The nanobody covered a patch of a CoA-binding domain-containing protein where several loops meet short stretches of helix. That surface mixes prolines, valines and aromatic rings with lysines and small polar residues.

Target sequence: MNFKLFLDKKNVIAVVGASDNREKYGNIIYRDLRSSNYKVFPVNPKVEIVEGDKCYYTLSEIPIKVSVVNTVVPPFVTEQIVKECKELGIDKVWMQPGSESEKAIAFCKENGIDVIYENCIMTQRRLLEAEQETKTC

Starting nanobody (VHH): QVQLQESGGGLVQAGGSLRLSCAASGTILSEYSNGWYRQAPGKERELVAGIDDDDIEYYADSVKSRFTISRDNAKNTVYLQMNSLKPEDTAVYYCAAQEIGWWSTTYWGQGTQVTVSS

Predicted starting complex, target first:
């Protein structure tokens, strides 16, 4: 899995399943990415604001091109989200642990969408940043 | 300890209706994503309908418009209303509760049989 490709700061990331509840993963991930200087948008059909930022109803409503979708939703939702990614030309999907579906993973692979699964985006971000720090000394 | 108990299954003629119930103890269902799954003999278990912790509903294409998932937080119970039943809906139906994160856990009920005769 190519973590560097997904965690490049040039990517625009959508967190699908972002939450206004600070105890939920969708909120924790959103805050982690935002505080790490990523361009990140929260997506949740039931939430209007996440951490003071506009939350979008759908991926298509985000006003700039999203290049990475991070799913923090049940597997059956992830299956619908990857179909939307194909329609919108989004070519990178990161499924959080517990958000994976074998059907969704197969769909990504069959449609040329790079997919990460079984890995937490926050953990891999921290590991990548630690590696970069040792290289600069 | 989390326990899920399904009820409401049975034998029904094609075109009929059933309502399945999933009562939970040991947790608050609204803090989880809840799903109804089914498994016919010799087949893999498949999602039928889901409701997440933000009350967003999801349906398999094969049951869309015929089945409705709902949650009654006061009773800590999730329901599946099944209308216009077809013989291909015959299966054991399972309730599930799932948390998402780096410690994801899925709890399953024992299942309830739904049989649709032609």

All structures and all effects on binding were computed, not measured. Each step made replacements in the best design so far, called the reference. Numbering is sequential along each chain rather than by an antibody scheme, and residues belong to the nanobody unless marked as the target's.

## Step 1: Position 58

Tyr58Thr, in CDR2, scored below the starting design, which remained the reference. An aromatic ring gave way to a short polar side chain, but neither design could be placed reliably on the target, so contacts could not explain the drop.

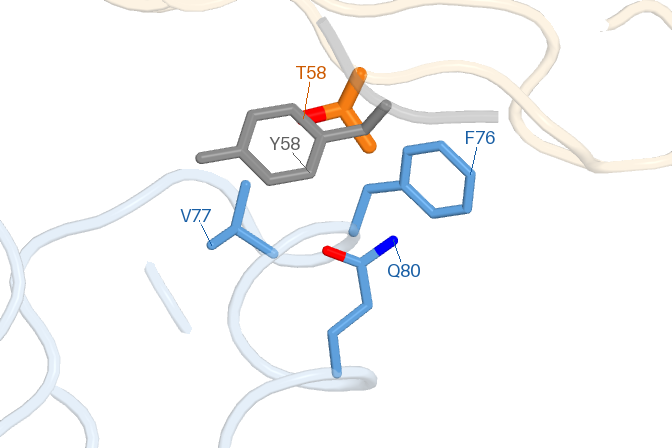
Tyr58Thr near target Phe76, Val77 and Gln80, with the old side chain gray, the new one orange and target residues blue. Dashes in these pictures mark polar contacts in a single prediction; the text counts only contacts that most of the models share.

## Step 2: Positions 54 and 104

With Asp54Gln/Ser104Leu, computed binding went down. The pair removed a charge from CDR2 and added hydrophobic bulk to CDR3. The binding mode was still uncertain, and neither replacement was kept.

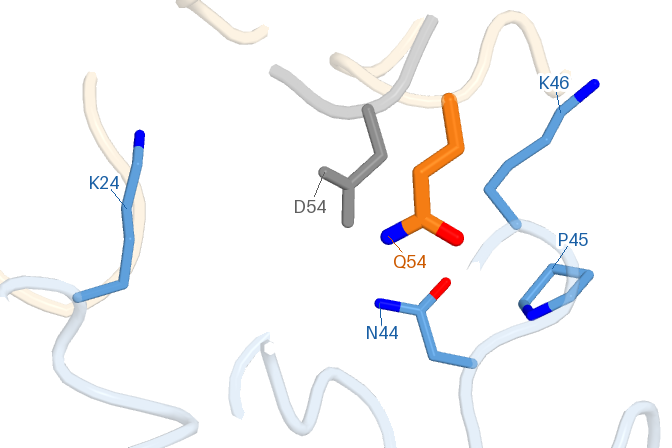
Asp54Gln beside target Lys24, Asn44, Pro45 and Lys46.

## Step 3: Positions 34 and 50

Asn34Asp/Gly50Asp also scored below the reference and was dropped. It put negative charges into CDR1 and CDR2, again without a dependable model of the complex to show what they touched.

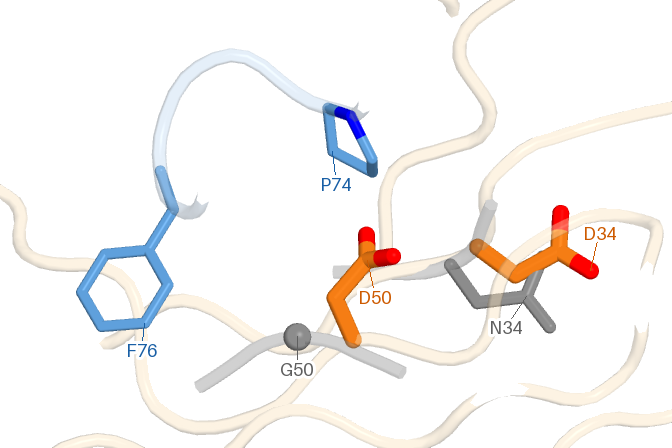
Asn34Asp and Gly50Asp with target Pro74 and Phe76.

## Step 4: Positions 98 and 100

Gln98His/Ile100Val improved the modelled interface and became the reference. The nanobody now adopted a well-defined position. In CDR3, His98 lay against target Pro74, Pro75 and Phe76, while Val100 nestled among target Val72, Val73, Gly98 and Ser99. A flat histidine ring plausibly suited the proline and phenylalanine rings, and a compact valine the space between loops, though their contributions could not be separated.

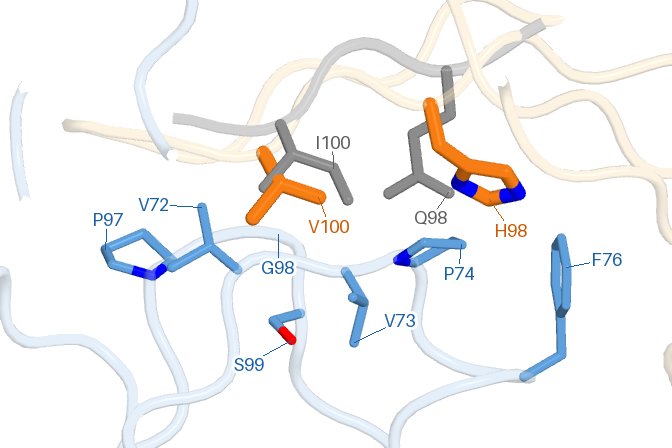
Gln98His and Ile100Val among target residues including Val72, Pro74, Phe76 and Gly98.

## Step 5: Positions 33 and 102

After Ser33Gly/Trp102Pro, computed binding went up, and both were carried forward. Ser33 had rested on target Pro74, whereas glycine only grazed target Pro74 and Phe76. Pro102 kept the tryptophan's contacts with target Tyr25 and Cys120 but lost its hydrogen bond to target Thr123, and Ile56 left target Lys46. These losses did not explain the gain; perhaps the loops took a more favorable shape.

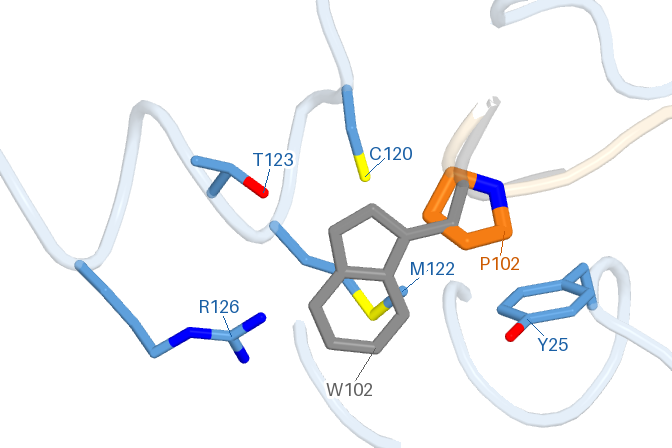
Trp102Pro near target Tyr25, Cys120 and Thr123.

## Step 6: Positions 50 and 52

Gly50Trp/Asp52Val scored far below the reference. Tryptophan pressed against target Phe76, which glycine had only brushed, while Val52 lost most of the aspartate's contact with target Pro74. His98 gained a hydrogen bond to the backbone of target Gly98, but Asp54 and Ile56 came away from target Lys46 and Pro45, respectively. The large ring may have pushed CDR2 out of place.

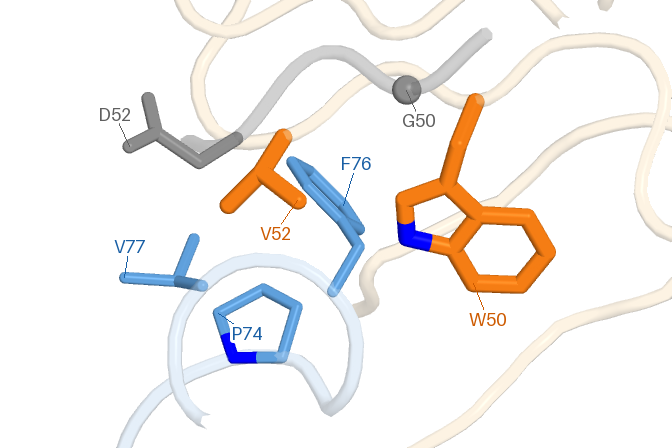
Gly50Trp and Asp52Val with target Pro74, Phe76 and Val77.

## Step 7: Positions 52 and 98

Asp52Leu/His98Asp sent computed binding sharply down. In the reference, Asp52 sat on target Pro74 and His98 on target Pro75 and Phe76; the variant had no reliable placement at all. Trading a ring for a carboxylate beside nonpolar residues could have been costly, but this step alone could not assign blame.

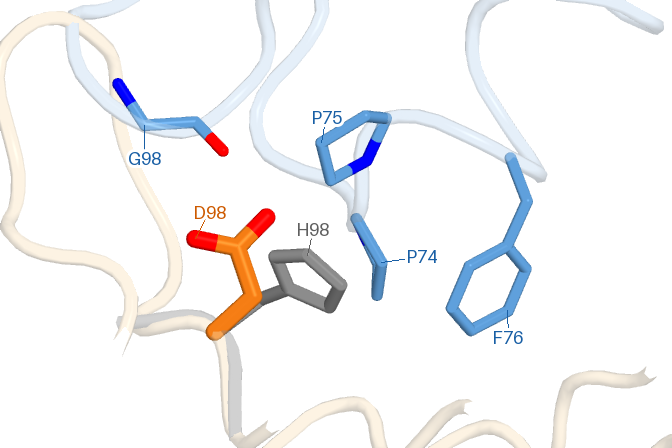
His98Asp near target Pro74, Pro75 and Phe76, with the variant laid onto the earlier design's pose.

## Step 8: Position 99

Glu99Arg scored above the reference and replaced it. Glutamate had lightly touched target Pro97 and Gly98, and arginine merely skimmed the latter. Elsewhere, Asp54 gained a salt bridge to target Lys24 and Ile56 returned to target Lys46. Tyr58, Gly101 and Pro102 lost contacts with target Gln80, Gln96 and Cys120, respectively. The benefit of this charge reversal was probably indirect, through a shift in how the nanobody sat.

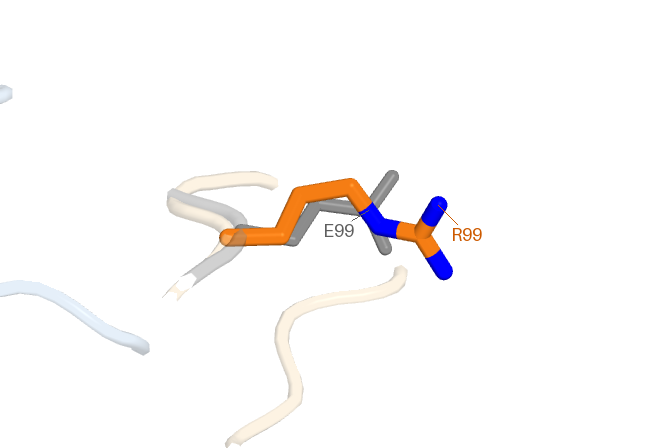
Glu99Arg, with no target residue close enough to be drawn.

## Step 9: Positions 52 and 54

Asp52Leu/Asp54Asn left computed binding about the same, so the reference stayed. Leu52 reached beyond target Pro74 to target Phe76 and Val77, and His98 regained target Pro74. Asn54 still leaned on target Lys46, but lacked the salt bridge to target Lys24 and the hydrogen bonds to target Asn44 and Lys46. Added packing seemed to offset lost polar contacts.

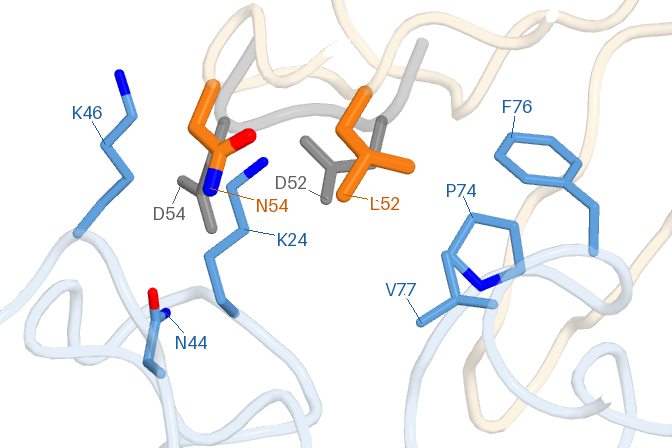
Asp52Leu and Asp54Asn with target Lys24, Asn44, Lys46, Pro74, Phe76 and Val77.

## Step 10: Position 52

Asp52Leu alone scored level with the reference and was not adopted. The same packing appeared, and the same salt bridge and hydrogen bonds vanished even though Asp54 was present, so leucine itself was enough to cause the trade. Its neutrality also made His98Asp the likelier culprit in step 7.

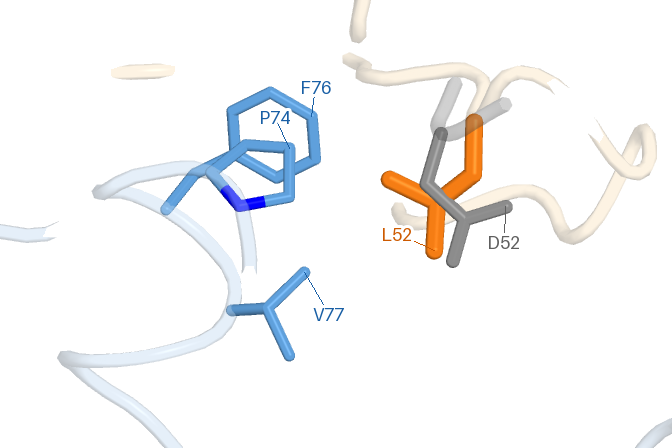
Asp52Leu beside target Pro74, Phe76 and Val77.

## Step 11: Positions 56 and 104

With Ile56Leu/Ser104Ala, the modelled interface improved, giving a new reference. Residue 56 still lay against target Pro45 and Lys46, and residue 104 against target Pro97, so the contacts offered no clear explanation. Leucine's branching may have fitted better, or alanine may have suited the nonpolar proline ring better than serine did.

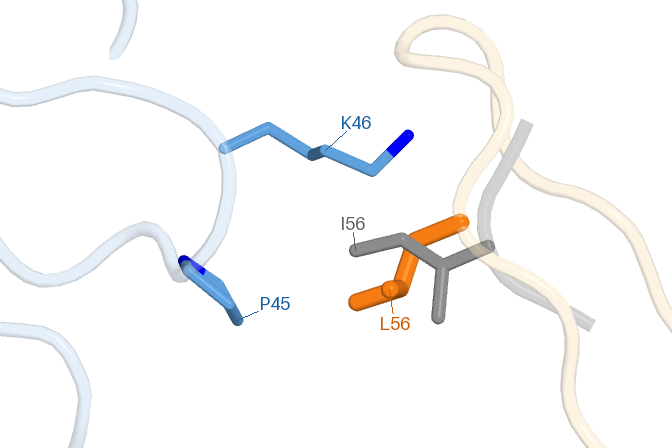
Ile56Leu next to target Pro45 and Lys46.

## Step 12: Positions 32, 52, 55 and 103

Tyr32Leu/Asp52Leu/Asp55Gly/Trp103Gly scored above the reference, and all four were kept. Leu52 again spread over target Pro74, Phe76 and Val77, and His98 picked up target Pro74. Asp54 lost its links to target Lys24 and Asn44, but this time retained its backbone hydrogen bond to target Lys46.

Residue 55 only grazed that lysine before and after, and residues 32 and 103 had no lasting target contact in either form. Since Asp52Leu alone had been neutral, its companions probably contributed, perhaps with Gly55 letting CDR2 accommodate the leucine.

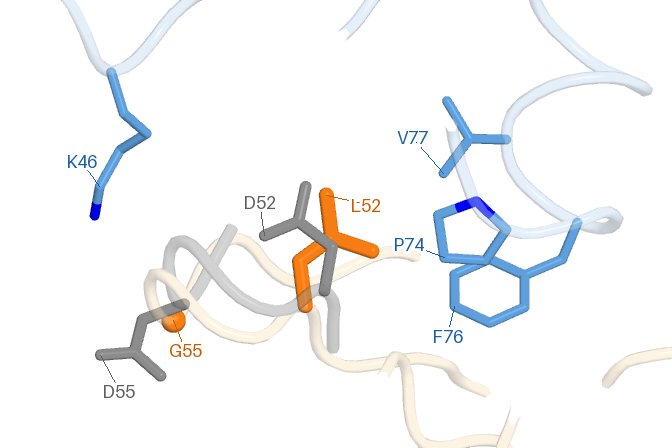
Asp52Leu and Asp55Gly with target Lys46, Pro74, Phe76 and Val77.

## Step 13: Positions 52, 54, 100 and 101

Under Leu52Ile/Asp54Tyr/Val100Tyr/Gly101Ser, the modelled interface deteriorated. Ile52 kept leucine's partners. Tyr54 lost the backbone hydrogen bond to target Lys46, but bonded to target Asp20 and touched target Val47. Tyr100 exchanged target Ser99 for target Pro74. Ser101 kept the backbone bond to target Pro97, adding contact with target Tyr25 and a hydrogen bond to target Gln96. Extra contacts thus brought no net benefit, possibly because of crowding, and no single replacement could be blamed.

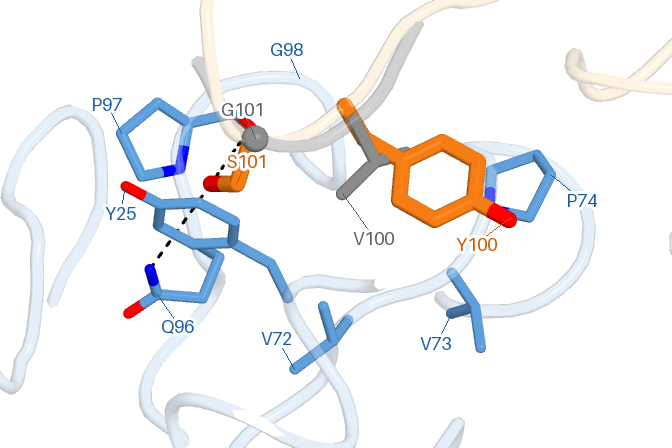
Val100Tyr and Gly101Ser among target residues including Tyr25, Pro74, Gln96 and Pro97.

## Step 14: Positions 50 and 56

Gly50Pro/Leu56Gln scored far below the reference. Gln56 kept leucine's contacts with target Pro45 and Lys46. Pro50 met target Phe76 more fully than glycine had, while Tyr58 lost target Phe76 and Val77, and Asp54 lost its backbone hydrogen bond to target Lys46. As in step 6, filling position 50 coincided with losses elsewhere in CDR2, suggesting that there was little room.

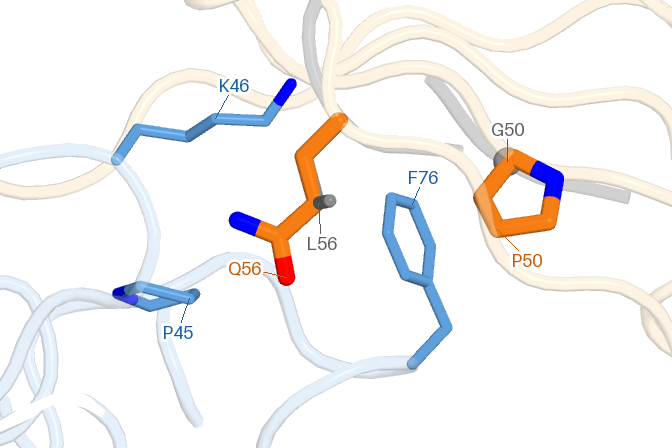
Gly50Pro and Leu56Gln with target Pro45, Lys46 and Phe76.

## Step 15: Positions 51 and 52

Ile51Arg/Leu52Phe brought computed binding down. Residue 51 stayed at the fringe of target Phe76, while Phe52 held target Pro74 and Phe76 but swapped target Val77 for target Val73. The rigid ring may have fitted less well than leucine, or arginine may have disturbed the nanobody's own packing.

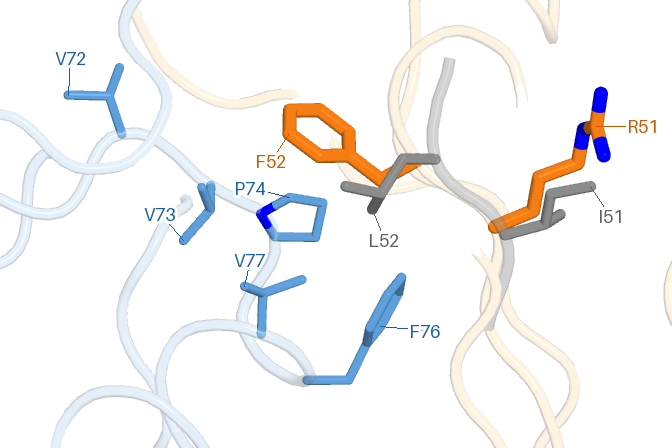
Ile51Arg and Leu52Phe near target Val73, Pro74, Phe76 and Val77.

## Step 16: Positions 50 and 99

With Gly50Lys/Arg99Asn, the modelled interface deteriorated severely. Gly50 and Arg99 had made only glancing contact with target Phe76 and Gly98, respectively, yet the variant could no longer be positioned with confidence. A long, charged side chain at position 50 was a plausible cause, as was losing the arginine that helped in step 8.

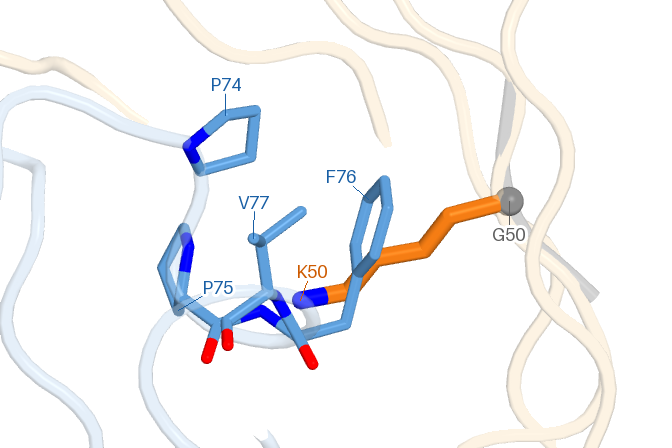
Gly50Lys near target Pro74, Pro75, Phe76 and Val77, with the variant laid onto the earlier design's pose.

## Step 17: Position 101

Gly101Trp scored below the reference. Tryptophan reached target Tyr25 and Ile28, but the backbone-to-backbone hydrogen bond with target Pro97 disappeared. Val100 also lost target Ser99, and Pro102 lost target Tyr25. The bulky ring apparently made its own contacts at the expense of the close fit of CDR3.

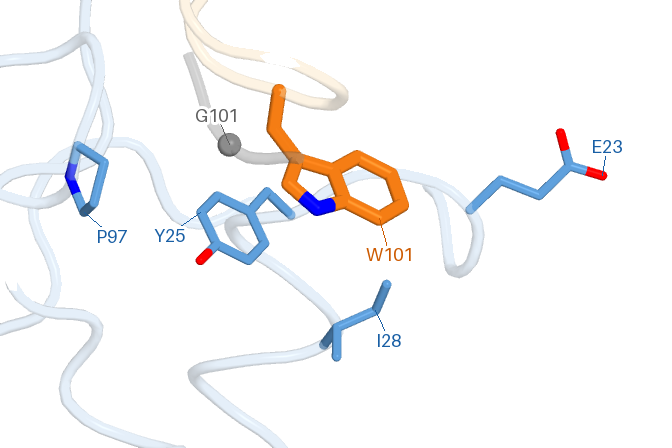
Gly101Trp with target Glu23, Tyr25, Ile28 and Pro97.

## Step 18: Positions 34 and 56

After Asn34Asp/Leu56Ile, computed binding was essentially unchanged, and the reference stood. Residue 34 still just brushed target Phe76, and residue 56 stayed on target Pro45 and Lys46. Unless their effects cancelled, both replacements were tolerated, which hinted that Gly50Asp had been the problem in step 3, albeit in a different background.

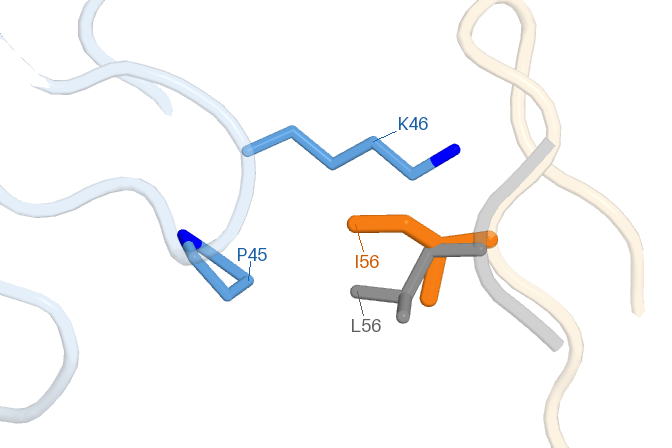
Leu56Ile beside target Pro45 and Lys46.

The best design was the one from step 12, which scored far above the start and had a confidently predicted interface. It carried Tyr32Leu/Ser33Gly/Asp52Leu/Asp55Gly/Ile56Leu/Gln98His/Glu99Arg/Ile100Val/Trp102Pro/Trp103Gly/Ser104Ala.

Final sequence: QVQLQESGGGLVQAGGSLRLSCAASGTILSELGNGWYRQAPGKERELVAGILDDGLEYYADSVKSRFTISRDNAKNTVYLQMNSLKPEDTAVYYCAAHRVGPGATTYWGQGTQVTVSS

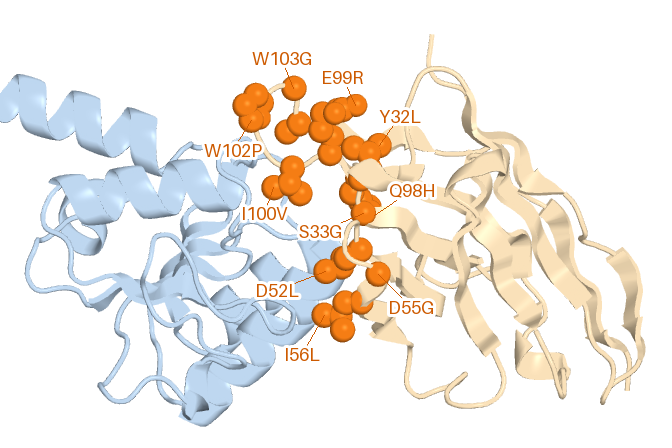
The final complex, with the target pale blue, the nanobody pale orange and side chains that differ from the start as orange spheres.

For this target, the predictions favored a mostly nonpolar cradle around target Pro74, Phe76 and Val77, built from Leu52, framework Leu47 and the rings of Tyr58 and His98. In CDR3, they favored compact residues: Val100 between the target loops, Gly101 hydrogen-bonded to the backbone of target Pro97, Pro102 on target Tyr25 and Ala104 on target Pro97. Arginine was preferred to glutamate at 99 despite little direct contact. At the lysine-bearing edge, the favored arrangement had Asp53 in a salt bridge with target Lys24, a backbone hydrogen bond from Asp54 to target Lys46, and leucine or isoleucine at 56 against target Pro45 and Lys46.

The predictions disfavored threonine at 58 and tryptophan at 101. They also argued against aspartate at 98 and against replacing Gly50, although those were only tested alongside other replacements. More generally, they warned against bulk that gains a local contact while displacing neighboring packing or backbone hydrogen bonds.